Scientist: An arginine stands out on one strand of this site, near a pair of helices. The target is a DUF1330 domain-containing protein from Pleosporales: MPCLPINYTALAEASKSFDPTTPIYMLNLLKYRPQATYLPEHAALAGEPCTGPDAWHRYVTALGPLLPTGAARFFVGNVVAEAVVPKGESWDVVGINVYPSLDAFRKMVESRQYQEGAMPHRLAALEDFRLVVLDKLEF

The starting binder is a nanobody, numbered sequentially rather than by an antibody scheme: QVQLAESGGGLVQPGGSLRLSCSASGGSSKIFSMGWYRQAPGKQRELVASIELDESGTTNYADSVKGRFTISRDNVEKRVYLEMNNLKPEDTAVYYCNAEGRDWFYWGQGTQVTVSS

Predicted starting complex, target first:
């Protein structure tokens, strides 16, 4: 599956009803490309040829200064095994990041700085990607 | 998870000096660089100084602090320092320690520096 741009419409719709004071938990599933592949329109950011994980690091570097106050890593783990997945599906890393609100996350990913400076590295790094907004259930 | 703890902020007169300290603890991820950002009221957060934690020890400084601020590291203690000399009122801000890991960019809680007579 191609690594697609963020569905900004879905985020905007969720923000109309989701409590603006509630932190969100952002689930990430990552499948690295063996070699980073920049789209032609992102060639100015490509730099020296690198691996997918190296391009992901470039993304982290570009993303860090854009993180809203209160954003934090909640969980990260290497995938050891896919006990139940569709045939042929595999992932390298699962991560969960906390953001202070859905709107804080939206402001970050809607920004010119993110779209022009960070997003190209994410698209170049990943063969496949899942990004899912969660709230935290208390029990 | 990597946790950052800052210390050393406070109130100082113009021309004075402060030394900020930041320690990193927890987590198993390698940290590639550490540094300092600052945010003054009503302004965006800006880079102050950074240092690579590899053998190079390469430093980077904002133009506004070059010659006045010095970043240094103690890799044994997993700590970085910011020596701030000849402080000016425009250096007044909350100073945030940061660390760049493989998969995340970590922020401290911040320490207030106020330069006022």
């Amino acid at each position: 599956m191609p690594c697609l741009p963020i569905n900004y419409t879905a985020l905007a719709e969720a923000s109309k009803s989701f409590d603006p004071t509630t932190p969100i938990y952002m689930l990430n599933l990552l499948k690295y490309r063996p070699q980073a592949t920049y789209l032609p329109e992102h060639a100015a950011l490509a730099g020296e040829p690198c691996t997918g994980p190296d391009a992901w690091h470039r993304y982290v570097t570009a993303l860090g200064p854009l993180l809203p106050t209160g954003a934090a890593r909640f969980f990260v783990g290497n995938v050891v095994a896919e006990a139940v997945v569709p045939k042929g599906e595999s992932w390298d890393v699962v991560g969960i990041n906390v953001y202070p609100s859905l709107d804080a996350f939206r402001k970050m990913v809607e920004s010119r700085q993110y779209q022009e400076g960070a997003m190209p590295h994410r698209l170049a790094a990943l063969e496949d990607f899942r990004l899912v907004v969660l709230d935290k259930l208390e029990f | 998870q990597v946790q950052l703890a800052e210390s050393g902020g406070g109130l100082v007169q113009p021309g004075g000096s402060l030394r900020l300290s930041c320690s990193a603890s927890g987590g198993s991820s390698k940290i590639f660089s550490m540094g300092w950002y600052r945010q003054a009221p009503g302004k965006q957060r800006e880079l102050v100084a950074s240092i690579e934690l590899d053998e190079s020890g390469t430093t980077n400084y904002a133009d506004s602090v070059k010659g006045r601020f010095t970043i240094s590291r103690d890799n044994v203690e997993k700590r970085v320092y910011l020596e701030m000399n000849n402080l000016k009122p425009e250096d007044t801000a909350v100073y945030y320690c940061n660390a760049e890991g493989r998969d995340w960019f970590y922020w401290g809680q911040g320490t207030q520096v106020t330069v006022s007579s």

How do they meet?

Colleague: The structures and binding effects here, however believable, are computed rather than measured. That arginine, target Arg73, pairs with binder Asp103 in CDR3. Binder Trp104 lies against it and target Leu67, Ala71, Ala72 and Asn97. Along a target helix, binder Glu100 hydrogen-bonds to His57 and Thr61, while binder Phe105 and Trp107 cover Gly64 and Pro65.

Scientist: Binder Phe32 in CDR1 rests on target His57, and Tyr106 in CDR3 has no steady contact. What's Phe32→Trp/Tyr106→His likely to do to binding?

Colleague: Likely diminish it. The variant has no reliable pose, so I can't describe new contacts or blame either swap.

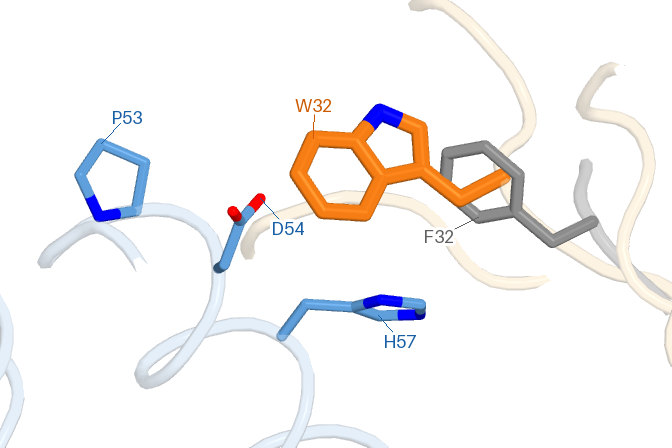
Phe32→Trp near target Pro53, Asp54 and His57, with the old side chain gray, the new one orange and target residues blue. Throughout, dashed lines are the polar contacts of just the one model drawn; the text follows the consensus of the predictions, so the two can differ.

Scientist: Binder Ser29 in CDR1 has no regular partner, and Gly101 in CDR3 bonds to target His57 through its backbone. Is Ser29→Leu/Gly101→Asp expected to increase affinity?

Colleague: Yes, a large increase is expected, and this becomes the parent, the design that later swaps build on. Asp101 forms a salt bridge with target Arg73, while Leu29 only grazes Arg73 and Val76. Binder Arg102 and Tyr106 gain hydrogen bonds to target Asn78 and Arg73, though a few other contacts lapse. The new charge pair may matter most, but neither swap appears alone.

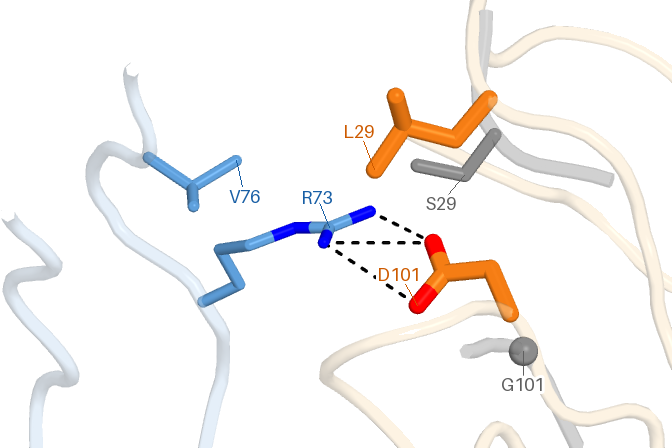
Ser29→Leu/Gly101→Asp with target Arg73 and Val76.

Scientist: Binder Glu100 bonds to target His57 and Thr61, and Tyr106 now bonds to Arg73. Up, down or flat: how does Glu100→Gln/Tyr106→Glu affect predicted binding?

Colleague: Down, sharply. Glu106 makes a salt bridge with Arg73, but Gln100 loses the His57 hydrogen bond, and binder Trp104 slips off target Ala71 and Ala72. An added charge pair apparently can't offset those disturbances.

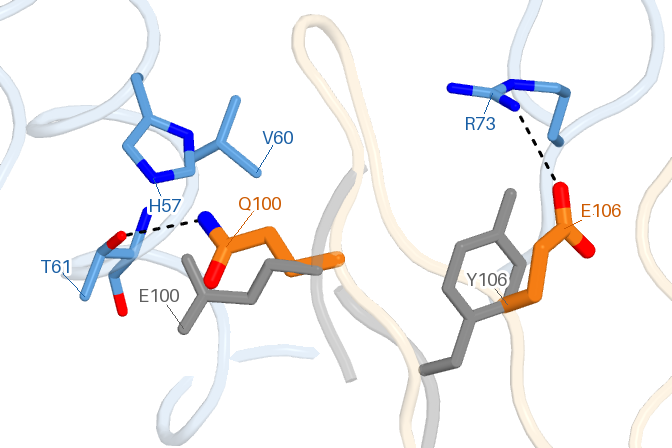
Glu100→Gln/Tyr106→Glu with target His57, Val60, Thr61 and Arg73.

Scientist: Binder Phe32 sits on target His57, and Phe105 on Gly64 and Pro65. Should Phe32→Trp/Phe105→Gly be considered a gain-of-binding variant?

Colleague: No, it's predicted to be about neutral, so the parent stays. Trp32 still meets His57, and Gly105 just brushes target Val60 and Leu67. Either the ring at 105 adds little or the swaps offset each other.

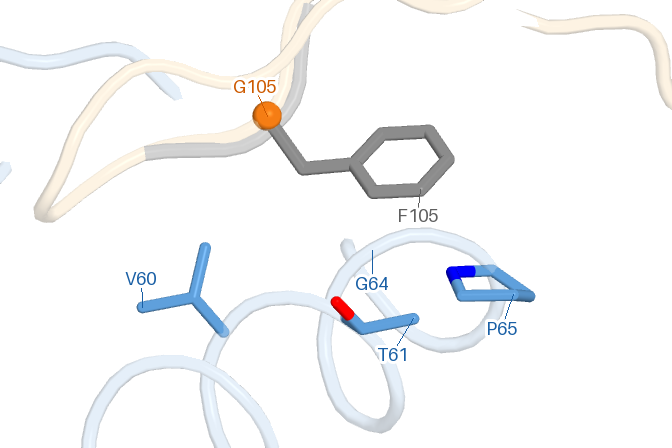
Phe105→Gly with target Val60, Thr61, Gly64 and Pro65.

Scientist: In CDR3, binder Arg102 hydrogen-bonds to target Asn78. Is Arg102→Glu a help, a hindrance or neither?

Colleague: A major hindrance, by the prediction. Glu102 only skims target Trp56, His57 and Val60. Binder Asp103 trades a hydrogen bond with Trp56 for a salt bridge with Arg73. Positions 100 through 103 are now all acidic, and their mutual repulsion may distort the loop.

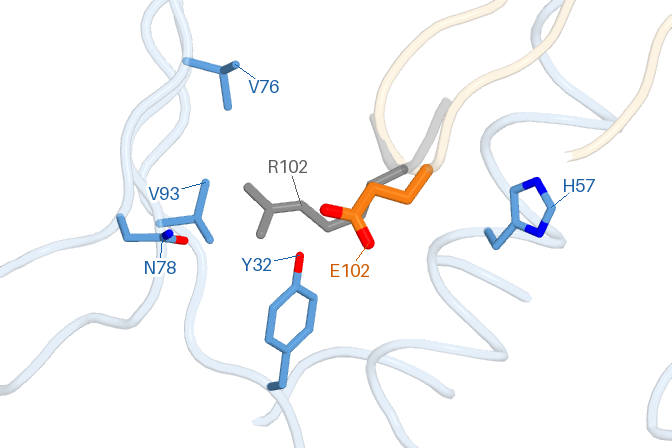
Arg102→Glu with target Tyr32, His57, Val76, Asn78 and Val93.

Scientist: Take binder Phe32, on target His57, and Tyr106, bonded to Arg73. Does Phe32→Asn/Tyr106→Arg retain less affinity than the parent?

Colleague: Yes, far less is predicted. Asn32 hardly reaches His57, Arg106 finds no lasting partner, and binder Glu100 loses its His57 bond. Either swap could be responsible.

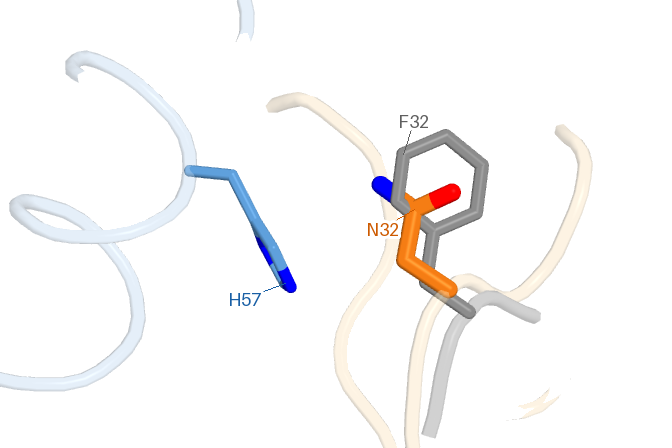
Phe32→Asn with target His57.

Scientist: What's Tyr106→Arg alone likely to do, replacing the tyrosine that bonds to target Arg73?

Colleague: Likely diminish binding greatly, so it could account for the previous result by itself. Arg106 again makes no stable contact. It gives up a hydrogen bond and brings positive charge near Arg73, which probably repels it.

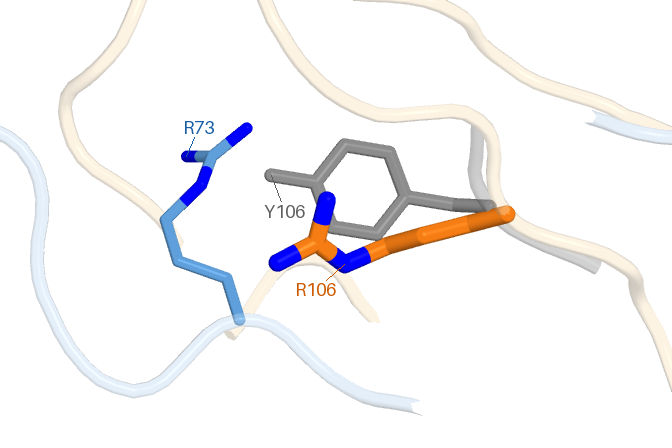
Tyr106→Arg with target Arg73.

Scientist: Binder Asp101 pairs with target Arg73, and Asp103 bonds to Trp56. Is Asp101→Thr/Asp103→Gln expected to increase affinity?

Colleague: No, a large decrease is expected, and no dependable pose emerges. Removing both acids plausibly leaves Arg73 without a countercharge, though their separate roles are unresolved.

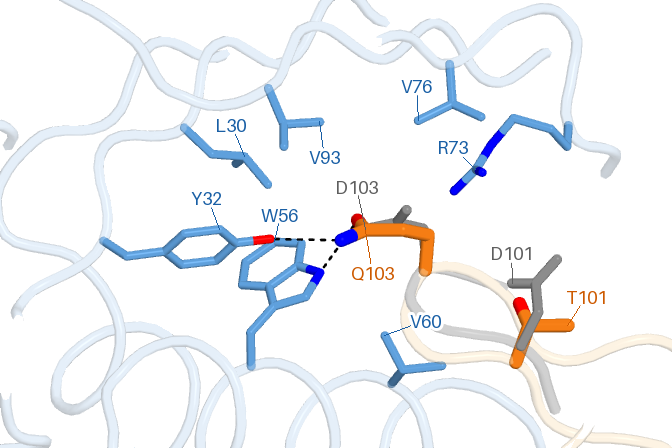
Asp101→Thr/Asp103→Gln with target Tyr32, Trp56, Arg73 and Val76.

Scientist: Binder Arg102 bonds to target Asn78, and Asp103 to Trp56. Up, down or flat for Arg102→Gln/Asp103→Phe?

Colleague: Up in the prediction, making this the parent. Gln102 hydrogen-bonds to the backbone of target Pro53, and Phe103 settles against Trp56, Val76 and Val93. That patch is largely nonpolar, so a ring probably suits it better than a carboxylate, which is costly to strip of water. Still, the gain belongs to the pair.

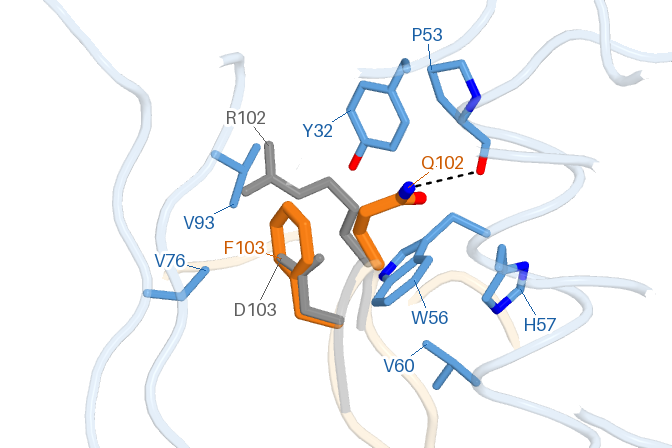
Arg102→Gln/Asp103→Phe with target Pro53, Trp56, Val76 and Val93.

Scientist: With binder Phe103 against target Trp56, Val76 and Val93, should Phe103→Leu count as a gain of binding?

Colleague: No, it's predicted to lose binding. Leu103 comes near those residues and their neighbors but touches them only lightly. It is hydrophobic too, so the ring's size and flat face seem to matter.

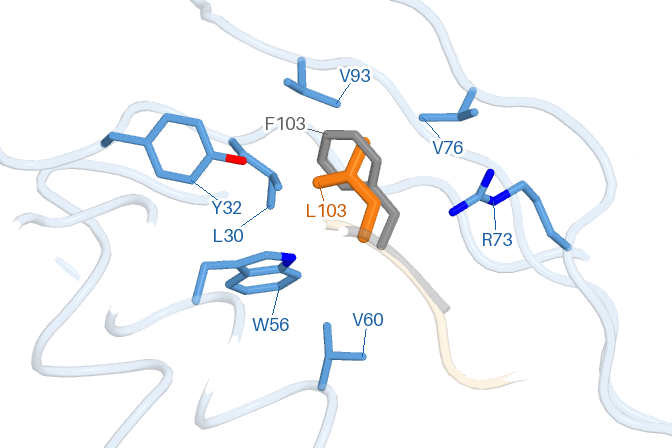
Phe103→Leu with target Trp56, Val76, Val93 and nearby residues.

Scientist: Binder Phe105 lies across target Thr61, Gly64 and Pro65. What's your verdict on Phe105→Ala: help, hindrance or neither?

Colleague: Neither, really, as modelled, and the parent keeps phenylalanine. Ala105 makes only faint contact with target Val60, Gly64 and Leu67. As the glycine variant suggested, this ring seems to contribute less than its contacts imply.

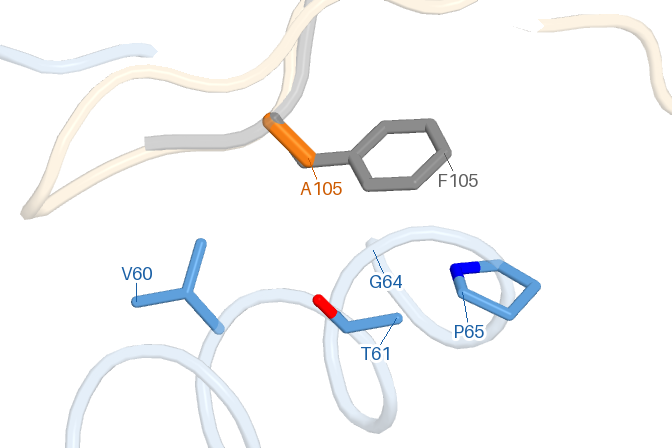
Phe105→Ala with target Val60, Thr61, Gly64 and Pro65.

Scientist: Binder Asp101 has its salt bridge to target Arg73, and Phe105 covers Thr61, Gly64 and Pro65. Does Asp101→Leu/Phe105→Trp retain less affinity?

Colleague: Yes, much less is expected, and the pose becomes uncertain. Both variants that replace Asp101 end this way, which suggests the acid matters. Each carries a second swap, though, and here tryptophan might crowd the helix.

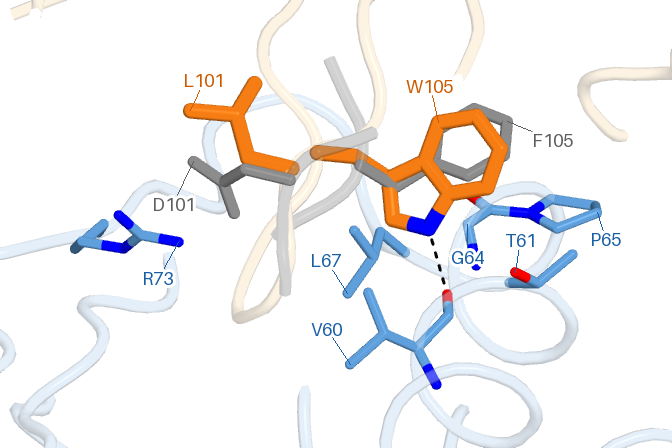
Asp101→Leu/Phe105→Trp with target Thr61, Gly64, Pro65 and Arg73.

Scientist: Back in CDR1, binder Phe32 leans on target His57. What's Phe32→Leu likely to do to binding?

Colleague: Likely enhance it, and the swap is carried forward. Leu32 keeps the His57 contact, while binder Gln102 gains a hydrogen bond to the target's Tyr32. Perhaps leucine lets CDR3 settle better, but the contact at His57 doesn't itself explain the gain.

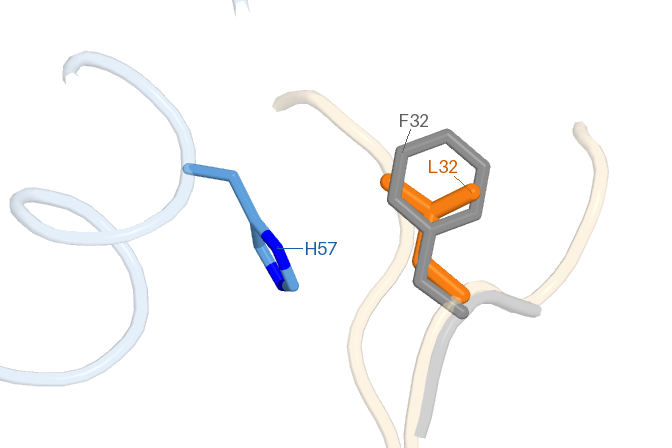
Phe32→Leu with target His57.

Scientist: Binder Phe103 still nestles against target Trp56, Val76 and Val93. Is Phe103→Val expected to raise affinity?

Colleague: No, a steep drop is expected. Val103 holds only Val76. Binder Gln102 also loses target Tyr32, and binder Phe105 loses Thr61. Valine costs more than leucine did on the earlier parent, consistent with a patch that needs a large side chain to span it.

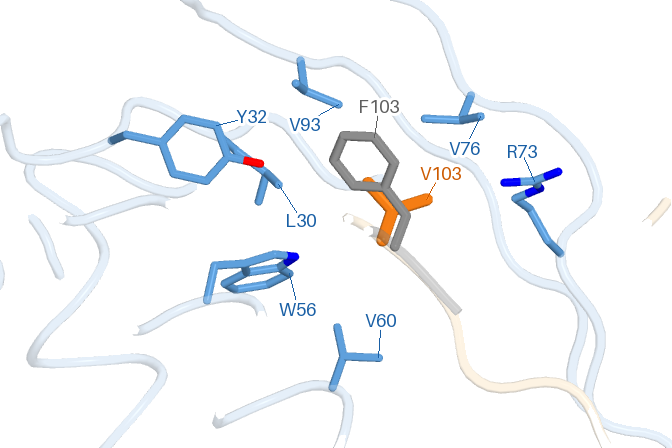
Phe103→Val with target Trp56, Val76, Val93 and nearby residues.

Scientist: Binder Gln102 bonds to target Tyr32 and the Pro53 backbone, beside Phe103 on its nonpolar patch. Up, down or flat for Gln102→Pro/Phe103→Leu?

Colleague: Down, in the model. Pro102 can make neither hydrogen bond, Leu103 again sits loosely, and binder Phe105 leaves target Thr61. Leucine alone was already unfavorable, so proline's share is unclear.

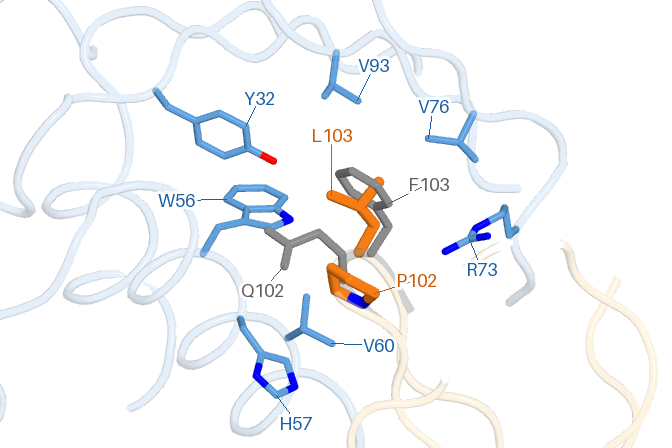
Gln102→Pro/Phe103→Leu with target Tyr32, Trp56, His57, Val76 and Val93.

Scientist: Binder Trp104 contacts target Leu67, Ala71, Ala72, Arg73 and Asn97, while Phe105 covers Val60, Thr61, Gly64 and Pro65. Is Trp104→Tyr/Phe105→His a gain-of-binding variant?

Colleague: No, it's predicted to lose heavily. Tyr104 hydrogen-bonds to the backbone of Ala71 and Ala72, and His105 to that of Val60 and Thr61, while binder Gln102 loses target Tyr32. The new bonds may merely replace ones to water, and tyrosine fills less space than tryptophan. Neither swap is isolated, however.

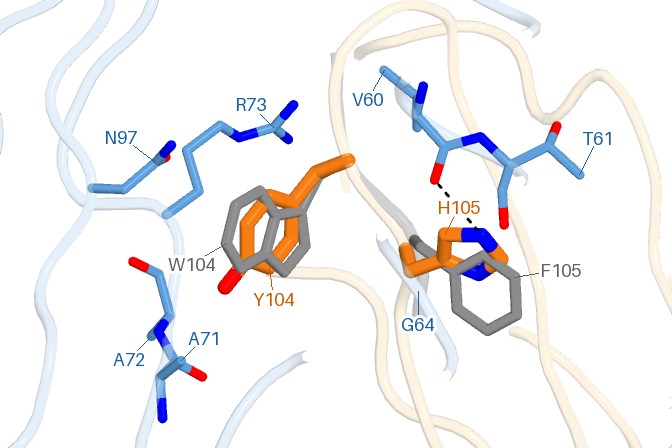
Trp104→Tyr/Phe105→His with target Val60, Thr61, Ala71, Ala72, Arg73 and Asn97.

Scientist: In CDR1, binder Leu29 grazes target Val76 and Leu32 rests on His57. Would Leu29→Met/Leu32→Tyr help, hinder or do neither?

Colleague: It's expected to hinder. Met29 remains peripheral and Tyr32 still meets His57, but binder Gln102 loses the target's Tyr32, and binder Phe105 loses Thr61. Restoring a ring at binder position 32 may undo leucine's benefit, though methionine could contribute.

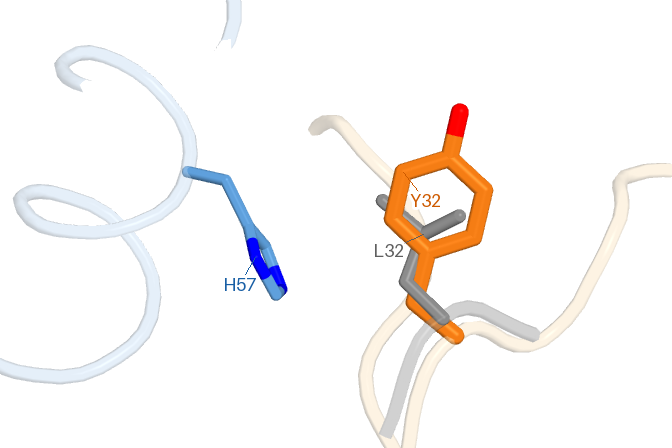
Leu32→Tyr with target His57.

Scientist: Binder Phe105 spans target Val60, Thr61, Gly64 and Pro65. Does Phe105→Leu retain less affinity than the parent?

Colleague: Yes, less is predicted. Leu105 keeps only Gly64. Yet alanine was tolerated on an earlier parent, so lost contact alone doesn't explain this. Leucine's branched shape might sit awkwardly on the helix.

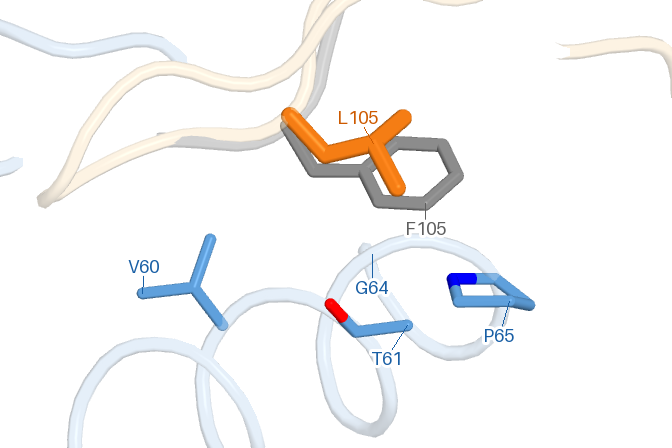
Phe105→Leu with target Val60, Thr61, Gly64 and Pro65.

Scientist: Which design comes out best overall?

Colleague: The one carrying Ser29→Leu/Phe32→Leu/Gly101→Asp/Arg102→Gln/Asp103→Phe. It has a confident modelled interface and is predicted to bind far better than the start: QVQLAESGGGLVQPGGSLRLSCSASGGSLKILSMGWYRQAPGKQRELVASIELDESGTTNYADSVKGRFTISRDNVEKRVYLEMNNLKPEDTAVYYCNAEDQFWFYWGQGTQVTVSS

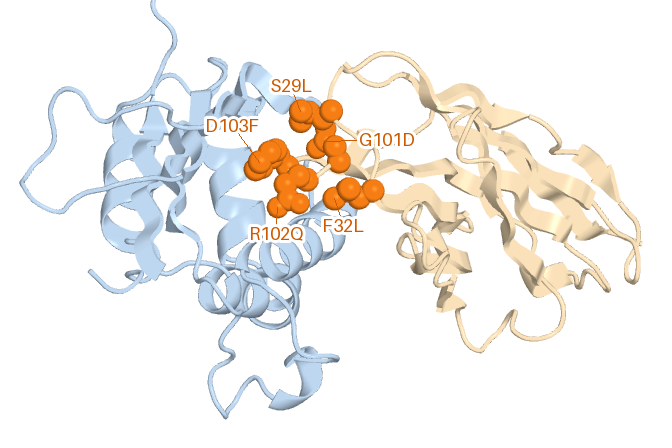
The whole final complex, with the target pale blue, the binder pale orange and side chains that differ from the start as orange spheres.

Scientist: So what does this target want from a binder?

Colleague: The predictions favor a CDR3 with large aromatics at its center. Binder position 103 prefers phenylalanine against target Trp56, Val76 and Val93. Trp104 is worth keeping against target Leu67, Arg73 and their neighbors, though it is never changed alone.

Around these, they favor binder Glu100 for target His57 and Thr61, a neutral Gln102 for target Tyr32 and Pro53, and tyrosine at 106. They also favor an acid at 101, although the evidence comes from paired swaps and its Arg73 salt bridge isn't a steady contact in the final model. Leucine suits binder position 32 beside target His57. Framework Tyr37 and Trp107 cover target Pro65 but are untested, and position 105 accepts phenylalanine or alanine.

They argue against arginine at binder position 106, another acid at 102, smaller aliphatic side chains at 103, and leucine at 105. They also caution against trading a snug nonpolar fit for extra hydrogen bonds or salt bridges, since several variants gain such bonds and are still predicted to bind less well.